The target is a PqqD family protein from Actinomycetes.

Target sequence: MNIADETYIRALNLTVRRGEDGGLLLETYFGRYTLNRDARQVWQFIDGHRPVHVVAELVAEARGEDHDAVHGPVEELCERLAELGLLERA

Starting nanobody, numbered sequentially along its chain: EVQLVESGGGVVQPGGSLRLSCVASRIIFRLSVMAWYRQTPGNQRDWLATILASGKTSYADSVKGRFTVSRDNAKNTVYLQMNSLRPEDTALYYCRDFWNDYWGQGTLVTVSS

Predicted complex (target, then binder):
Amino acid sequence: MNIADETYIRALNLTVRRGEDGGLLLETYFGRYTLNRDARQVWQFIDGHRPVHVVAELVAEARGEDHDAVHGPVEELCERLAELGLLERA
Amino acid sequence: EVQLVESGGGVVQPGGSLRLSCVASRIIFRLSVMAWYRQTPGNQRDWLATILASGKTSYADSVKGRFTVSRDNAKNTVYLQMNSLRPEDTALYYCRDFWNDYWGQGTLVTVSS
Repeated sequence: MNIADETYIRALNLTVRRGEDGGLLLETYFGRYTLNRDARQVWQFIDGHRPVHVVAELVAEARGEDHDAVHGPVEELCERLAELGLLERA
Repeated sequence: EVQLVESGGGVVQPGGSLRLSCVASRIIFRLSVMAWYRQTPGNQRDWLATILASGKTSYADSVKGRFTVSRDNAKNTVYLQMNSLRPEDTALYYCRDFWNDYWGQGTLVTVSS
């Protein structure tokens, strides 16, 4: 319910490499995951100190998009990354 | 390559309803975030509604209560139900795969008295 108020940190045992087309390749014990260029922007703003709603606002500003268009997608992406073990609660 | 095909546009009187469809191919649709936008000549595309992979929805203030976005994952289709249409809703309507930034060709909706 309050995912917007959660603060995430990138997982500690994660290898991050450049992916194709400006994205990222994330490697864990359990597998390899790709973030495309747009999802990478979300990842880049996650610093262990920003709640998700702040990350979403920064993404919207960086992309020049309506803030209300961005909050839901960013919240869902963060939830999925956490489910995959790529993000942890700070 | 991803293809998004909108349909269901047409001419309707003020107060009327239309249902737009967008069929997606070559994506993992159940995991997609799908959105609807519209555009009038000389203006930027305006965001209208988003439906998340979870099924949660959000709407721009200008369409709340009148438009409803929904999805049918079995058909790789996202819908926009438009009720209580007004002349200012006249526009070219696009669906978008939000994270992959793919757009359809658009379907025209004309609301005229």

All structures and outcomes described here come from computed predictions, not from measurements of binding.

## Mutant 1: R96N+W99K

Both substitutions lie in the binder's CDR3. R96 forms a salt bridge with target E65, close to the like charge of target R63. W99 packs against target D38, A39, V42, P73, V74 and L77, and its backbone hydrogen-bonds to N36.

In the R96N+W99K mutant, the predicted interaction with the target is greatly weakened. No reliable binding pose emerges. Losing a salt bridge and a broad aromatic surface together is a plausible cause, and the starting nanobody remains the best design so far.

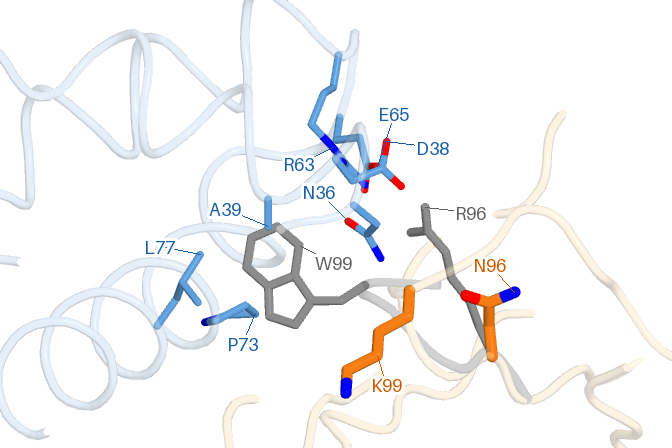
R96N+W99K is laid onto the earlier pose, with old side chains in gray, new ones in orange, and target residues including E65, P73 and L77 in blue. These views use one predicted model apiece and draw its polar contacts as dashes; the discussion ignores those that don't recur across predictions.

## Mutant 2: L31A+R96H

Binder L31, in CDR1, only grazes target R80, while R96 pairs with target E65.

Versus the best design so far, L31A+R96H is predicted to be much the weaker binder. Its placement on the target is uncertain. Histidine is shorter than arginine and mostly neutral, so it probably cannot sustain the salt bridge, although L31A may also contribute.

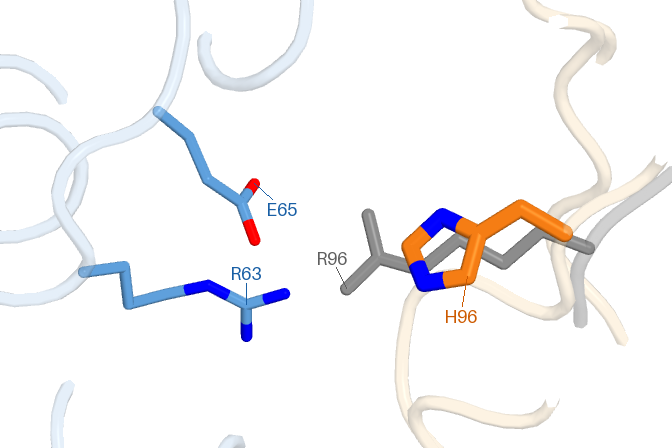
R96H is shown with target R63 and E65.

## Mutant 3: V33L+F98R+W99L

Binder V33 in CDR1 and F98 and W99 in CDR3 all rest against target P73. F98 also meets target V70.

Compared with the best design so far, the binder carrying V33L+F98R+W99L shows a large loss of predicted affinity. There is no dependable model of the complex. Arginine would bring charge to a nonpolar patch, and leucine would cover less of it than tryptophan does.

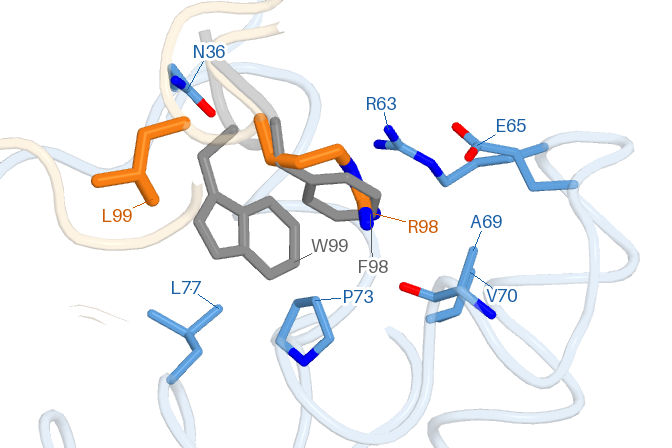
F98R and W99L are overlaid on the earlier pose beside target V70, P73 and L77.

## Mutant 4: S54K+F98V

Binder S54, in CDR2, hydrogen-bonds to target E76 through both backbone and side chain. F98 covers target V70 and P73.

Predicted affinity after S54K+F98V is sharply reduced. Lysine might seem to suit a glutamate, but no clear pose results. It may be too long to replace serine's close hydrogen bond, while valine may be too short to replace the ring.

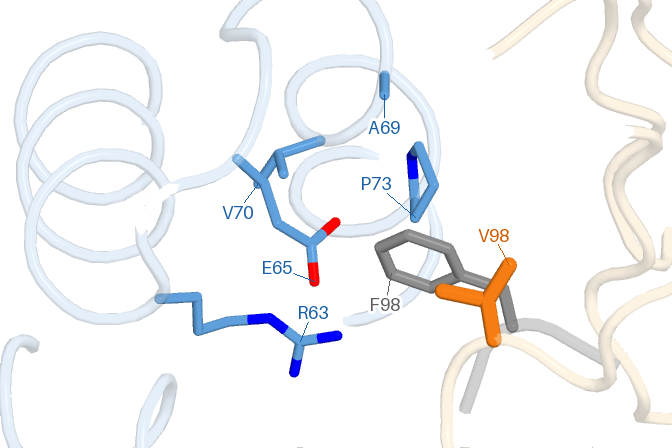
F98V appears beside target A69, V70 and P73.

## Mutant 5: R96Y+F98N

These CDR3 substitutions replace R96, the partner of target E65, and F98, which lies against target V70 and P73.

With R96Y+F98N in place, the binder is expected to hold the target far more loosely. The new contacts cannot be assigned. Tyrosine lacks arginine's charge and asparagine offers little nonpolar surface, so either change could be responsible.

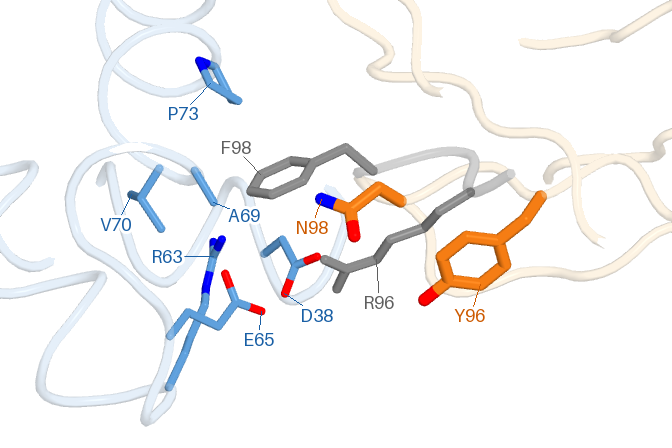
R96Y+F98N is drawn with target R63, E65, V70 and P73.

## Mutant 6: A53K+W99Q+D101N

The backbone of binder A53, in CDR2, hydrogen-bonds to target E76. In CDR3, W99 sits among helical target residues including V42 and L77, and D101 lies near the similarly charged target D38.

Against the best design so far, A53K+W99Q+D101N is computed to be far weaker. It finds no convincing orientation. Any relief of repulsion at position 101 is presumably outweighed by the missing indole ring, the added lysine or both.

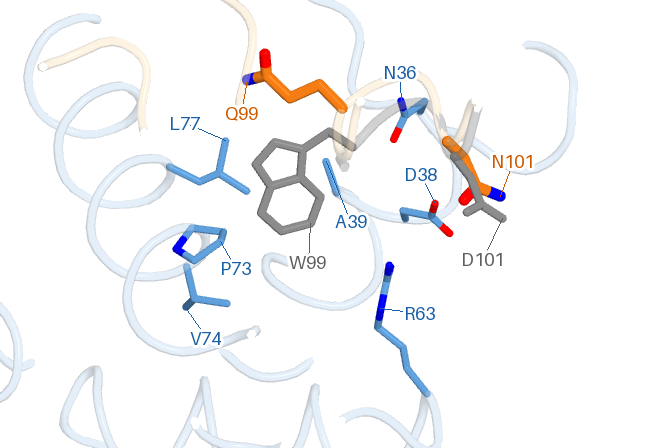
W99Q and D101N are placed on the earlier pose near target D38, P73 and L77.

## Mutant 7: R96W+W99Y

Binder R96 makes the ion pair with target E65, and W99 spans the target surface from A39 and V42 across to P73 and L77.

In the R96W+W99Y mutant, the modelled interaction is severely weakened. No trustworthy pose is obtained. Tyrosine is aromatic but smaller than tryptophan and may fit less well, though the removal of the charge at position 96 clouds that inference.

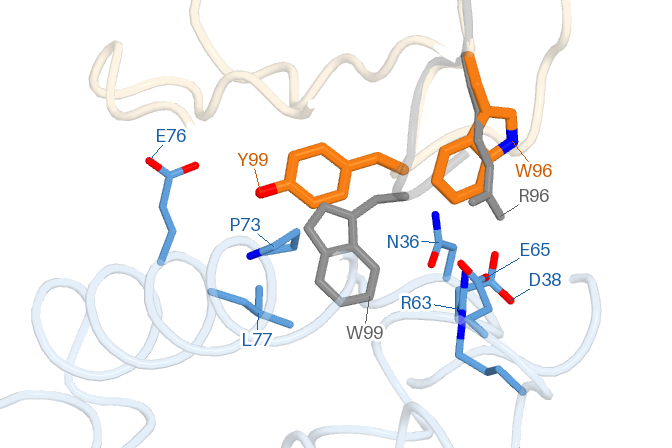
R96W+W99Y is superimposed on the earlier pose with target E65, P73 and L77.

## Mutant 8: I28N+S58N+D101N

Binder I28, in CDR1, has no persistent contact with the target. S58, in CDR2, brushes target D68, and D101 places its negative charge near target D38.

Versus the best design so far, I28N+S58N+D101N is predicted to be the stronger binder. N58 hydrogen-bonds to the backbone of target D68, N101 lightly touches target D38, and N28 still makes no lasting contact. The added bond and the removal of repulsion are both likely contributors, but their effects cannot be separated. All three substitutions are carried forward.

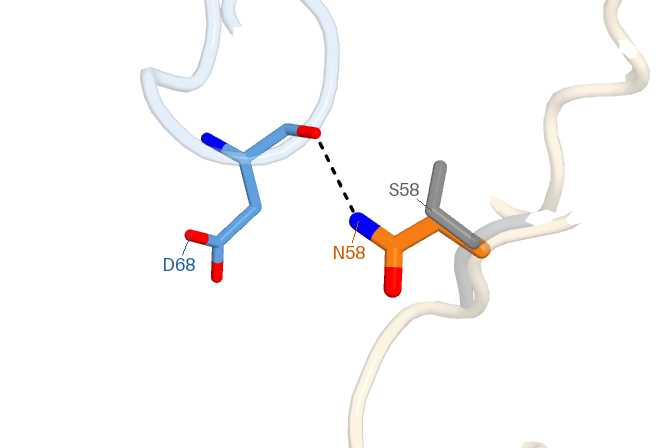
S58N is shown next to target D68.

## Mutant 9: W99D+N101G

In CDR3, W99 contacts the largely nonpolar patch around target V42, V74 and L77, while N101 just reaches target D38.

Compared with the new best design so far, the binder carrying W99D+N101G shows a steep loss of computed affinity. The bound arrangement is unresolved. Aspartate would be costly to bury here and could also repel target D38, while glycine may loosen the loop.

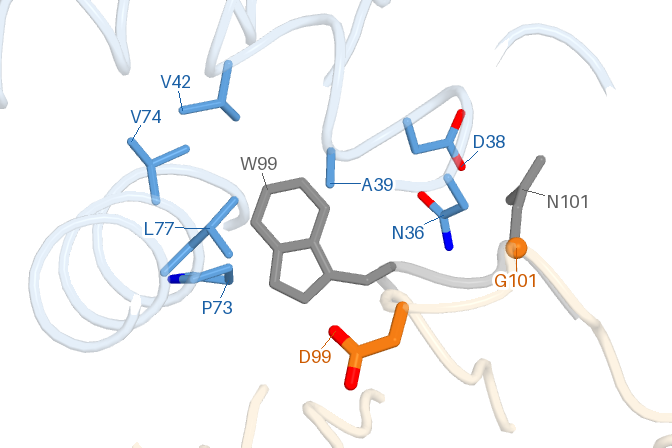
W99D+N101G is laid onto the earlier pose among target D38, V42, V74 and L77.

## Mutant 10: N58K+W99M+N101Y

Binder N58 bonds to the backbone of target D68, W99 covers the nonpolar patch, and N101 skims target D38.

Expected affinity after N58K+W99M+N101Y is greatly reduced. No reliable structure shows why. Methionine is hydrophobic, but its flexible chain probably cannot mimic a flat indole, and lysine may forfeit the bond at position 58.

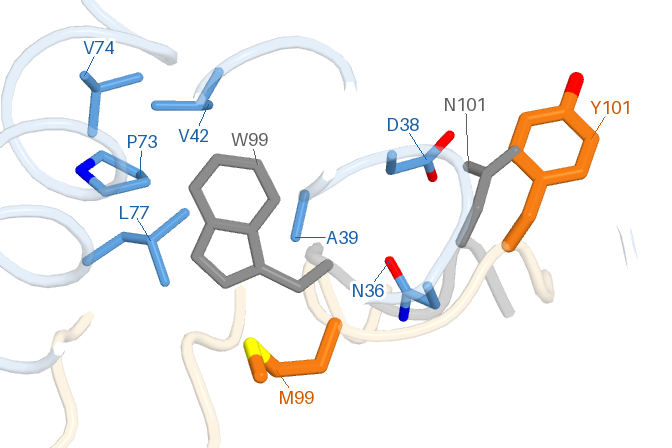
W99M and N101Y are overlaid on the earlier pose near target D38, V42 and P73.

## Mutant 11: L31D+L52R+W99T

In the best design so far, binder L31 leans on target R80. L52, in CDR2, lies along target G72, P73 and E76, and W99 also meets target P73 as part of its broad contact.

With L31D+L52R+W99T, the binder is predicted to bind much more loosely. It has no well-defined position on the target. Aspartate could in principle pair with target R80, but three hydrophobic side chains are replaced at once, which probably costs too much packing.

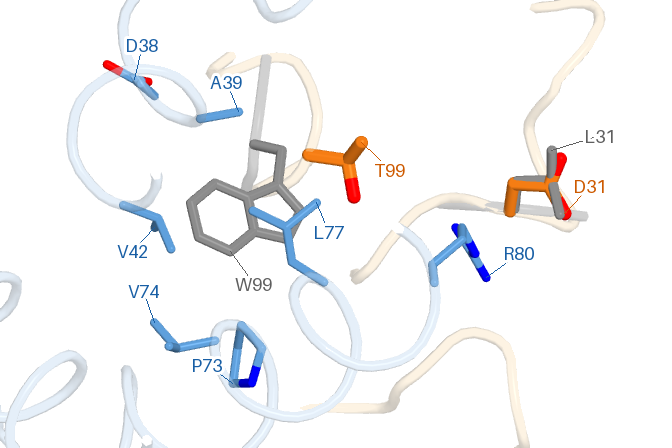
L31D and W99T are set on the earlier pose with target V42, P73, L77 and R80.

## Mutant 12: V33E+F98N

Binder V33 and F98 both press against target P73, with F98 extending to target V70.

Against the best design so far, V33E+F98N is modelled as far weaker. No credible pose is found, even though W99 is retained. This suggests that tryptophan alone is insufficient and that the target's proline ring needs other nonpolar neighbours too.

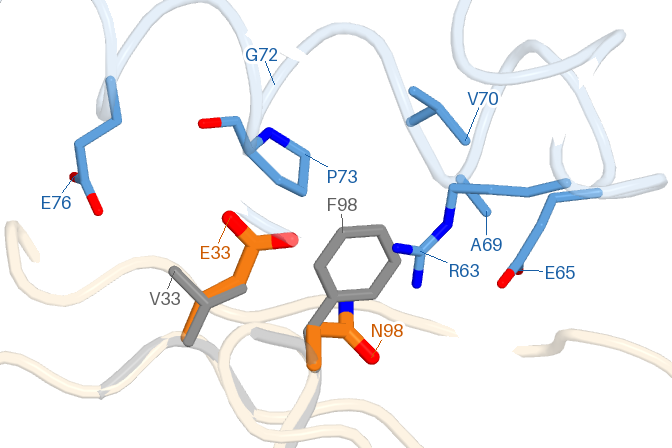
V33E+F98N is superimposed on the earlier pose around target V70, G72 and P73.

## Mutant 13: L31Q+L52T+A53W

Binder L31 contacts target R80, L52 covers target G72, P73 and E76, and the A53 backbone bonds to that same glutamate.

In the L31Q+L52T+A53W mutant, the predicted interaction is greatly weakened, despite several new contacts. Q31 hydrogen-bonds to target R80, and T52 touches and bonds to target E76. W53 keeps the backbone bond, adds another bond to E76, and lies against E76 and R80.

However, position 52 no longer covers target G72 and P73, and binder N58 loses its bond to target D68. Hydrogen bonds to charged surface residues compete with water, so they probably repay little of what is lost.

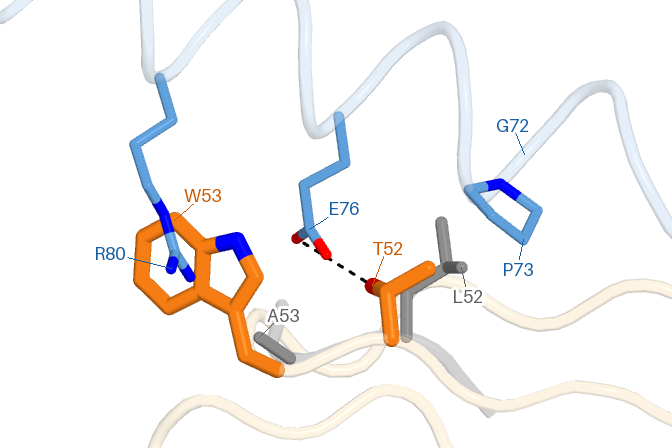
L52T and A53W appear with target G72, P73, E76 and R80.

## Mutant 14: F98Y+N100G

In CDR3, F98 rests on target V70 and P73, and N100 hydrogen-bonds to target N36.

Versus the best design so far, F98Y+N100G is expected to be the stronger binder. Y98 stays against target P73, trades the V70 contact for packing on E65, and hydrogen-bonds to that loop glutamate. Binder Y37 loses its own bond to target E65, and G100 has only slight contact with target N36.

Tyrosine plausibly suits this boundary, offering a ring to the proline and a hydroxyl to the carboxylate. Glycine may help the loop adjust, so neither substitution earns sole credit. Both are carried forward.

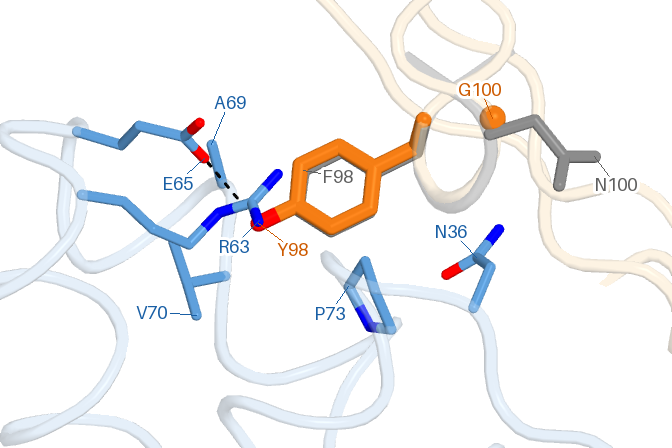
F98Y+N100G is shown with target N36, E65, V70 and P73.

## Mutant 15: T50N+Y98R+W99F

Binder T50, in CDR2, makes glancing contact with target A69 and P73. Y98 links target E65 and P73, and W99 occupies the adjoining nonpolar patch.

Compared with the updated best design so far, the binder carrying T50N+Y98R+W99F shows a large loss of modelled affinity. Its pose is uncertain. Arginine might reach target E65 but lacks a ring for P73, and phenylalanine probably leaves part of the tryptophan site unfilled.

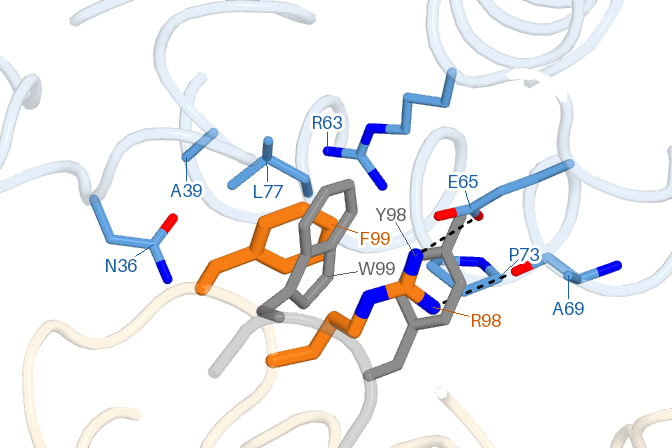
Y98R and W99F are drawn beside target A39, E65, P73 and L77.

## Mutant 16: S54H+N101Y

Binder S54 holds target E76 through backbone and side-chain hydrogen bonds, and N101 lies at the fringe of target D38.

Computed affinity after S54H+N101Y is sharply reduced. Yet H54 keeps the bonds and adds packing against target E76, Y101 meets target R37, and binder Y98 gains contact with target R63. These contacts do not explain the decline.

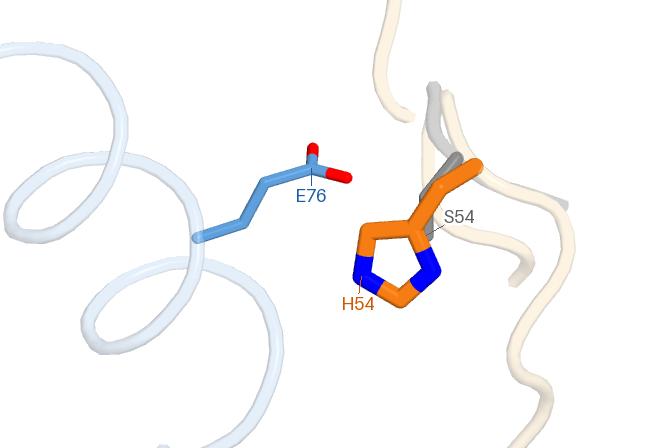
S54H is shown beside target E76.

## Mutant 17: A53R+Y98F+W99N

Binder A53 bonds through its backbone to target E76, Y98 bonds to target E65, and W99 lies against the patch containing target P73 and L77.

With A53R+Y98F+W99N in place, the binder is expected to bind far more loosely. No dependable complex emerges. Phenylalanine at position 98 supports a pose in earlier designs, so losing the tryptophan is a likelier cause, with A53R a possible contributor.

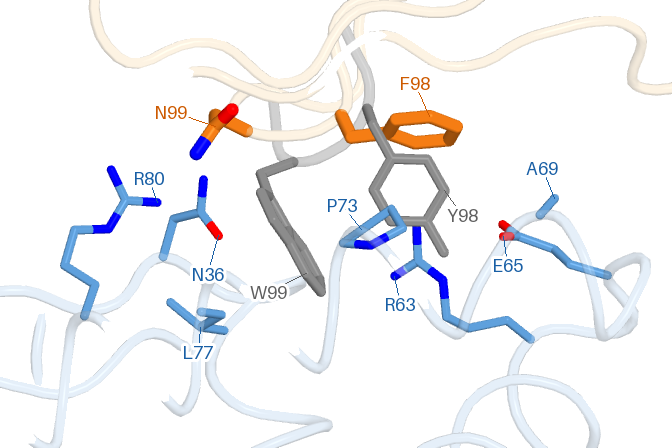
Y98F and W99N are laid onto the earlier pose near target N36, E65, P73 and L77.

## What this target wants from a binder

The best design overall is mutant 14, which carries I28N+S58N+F98Y+N100G+D101N relative to the start. It is predicted to bind far better than the starting nanobody, and its interface is modelled with confidence.

Final sequence: EVQLVESGGGVVQPGGSLRLSCVASRINFRLSVMAWYRQTPGNQRDWLATILASGKTNYADSVKGRFTVSRDNAKNTVYLQMNSLRPEDTALYYCRDYWGNYWGQGTLVTVSS

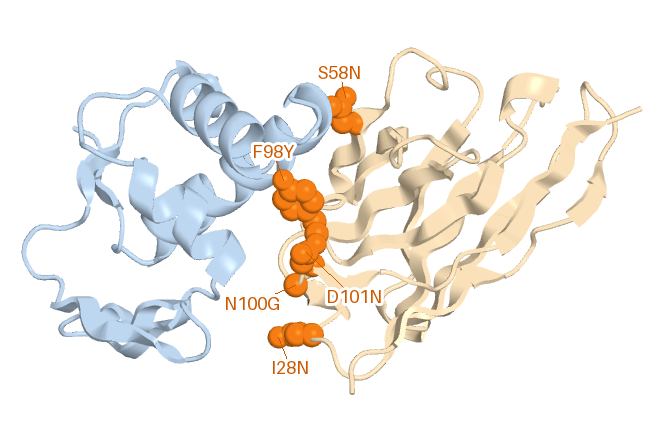
The final complex shows the target in pale blue and the binder in pale orange, with side chains that differ from the start as orange spheres.

The predictions favor a hydrophobic core around target P73, built from binder V33, L52, an aromatic ring at position 98 and W99, with framework W47 against target D68 and A69. Tryptophan at position 99 makes the broadest contact. Every mutant replacing it fares far worse, even with another aromatic residue, although each also carries other substitutions.

Around that core, the predictions favor well-placed polar groups: arginine at 96 and tyrosine at 98 for target E65, small residues at 53 and 54 for target E76, and asparagine at 58 for the backbone of target D68. Glycine at 100 and a neutral asparagine at 101, near target D38, each accompany a predicted gain, though neither is tested alone.

The changes to avoid, on these predictions, are shrinking the core residues, making them charged or strongly polar, and giving up the salt bridge. Bulkier side chains facing target E76 also call for caution, since the mutants that gain contacts there still lose predicted affinity.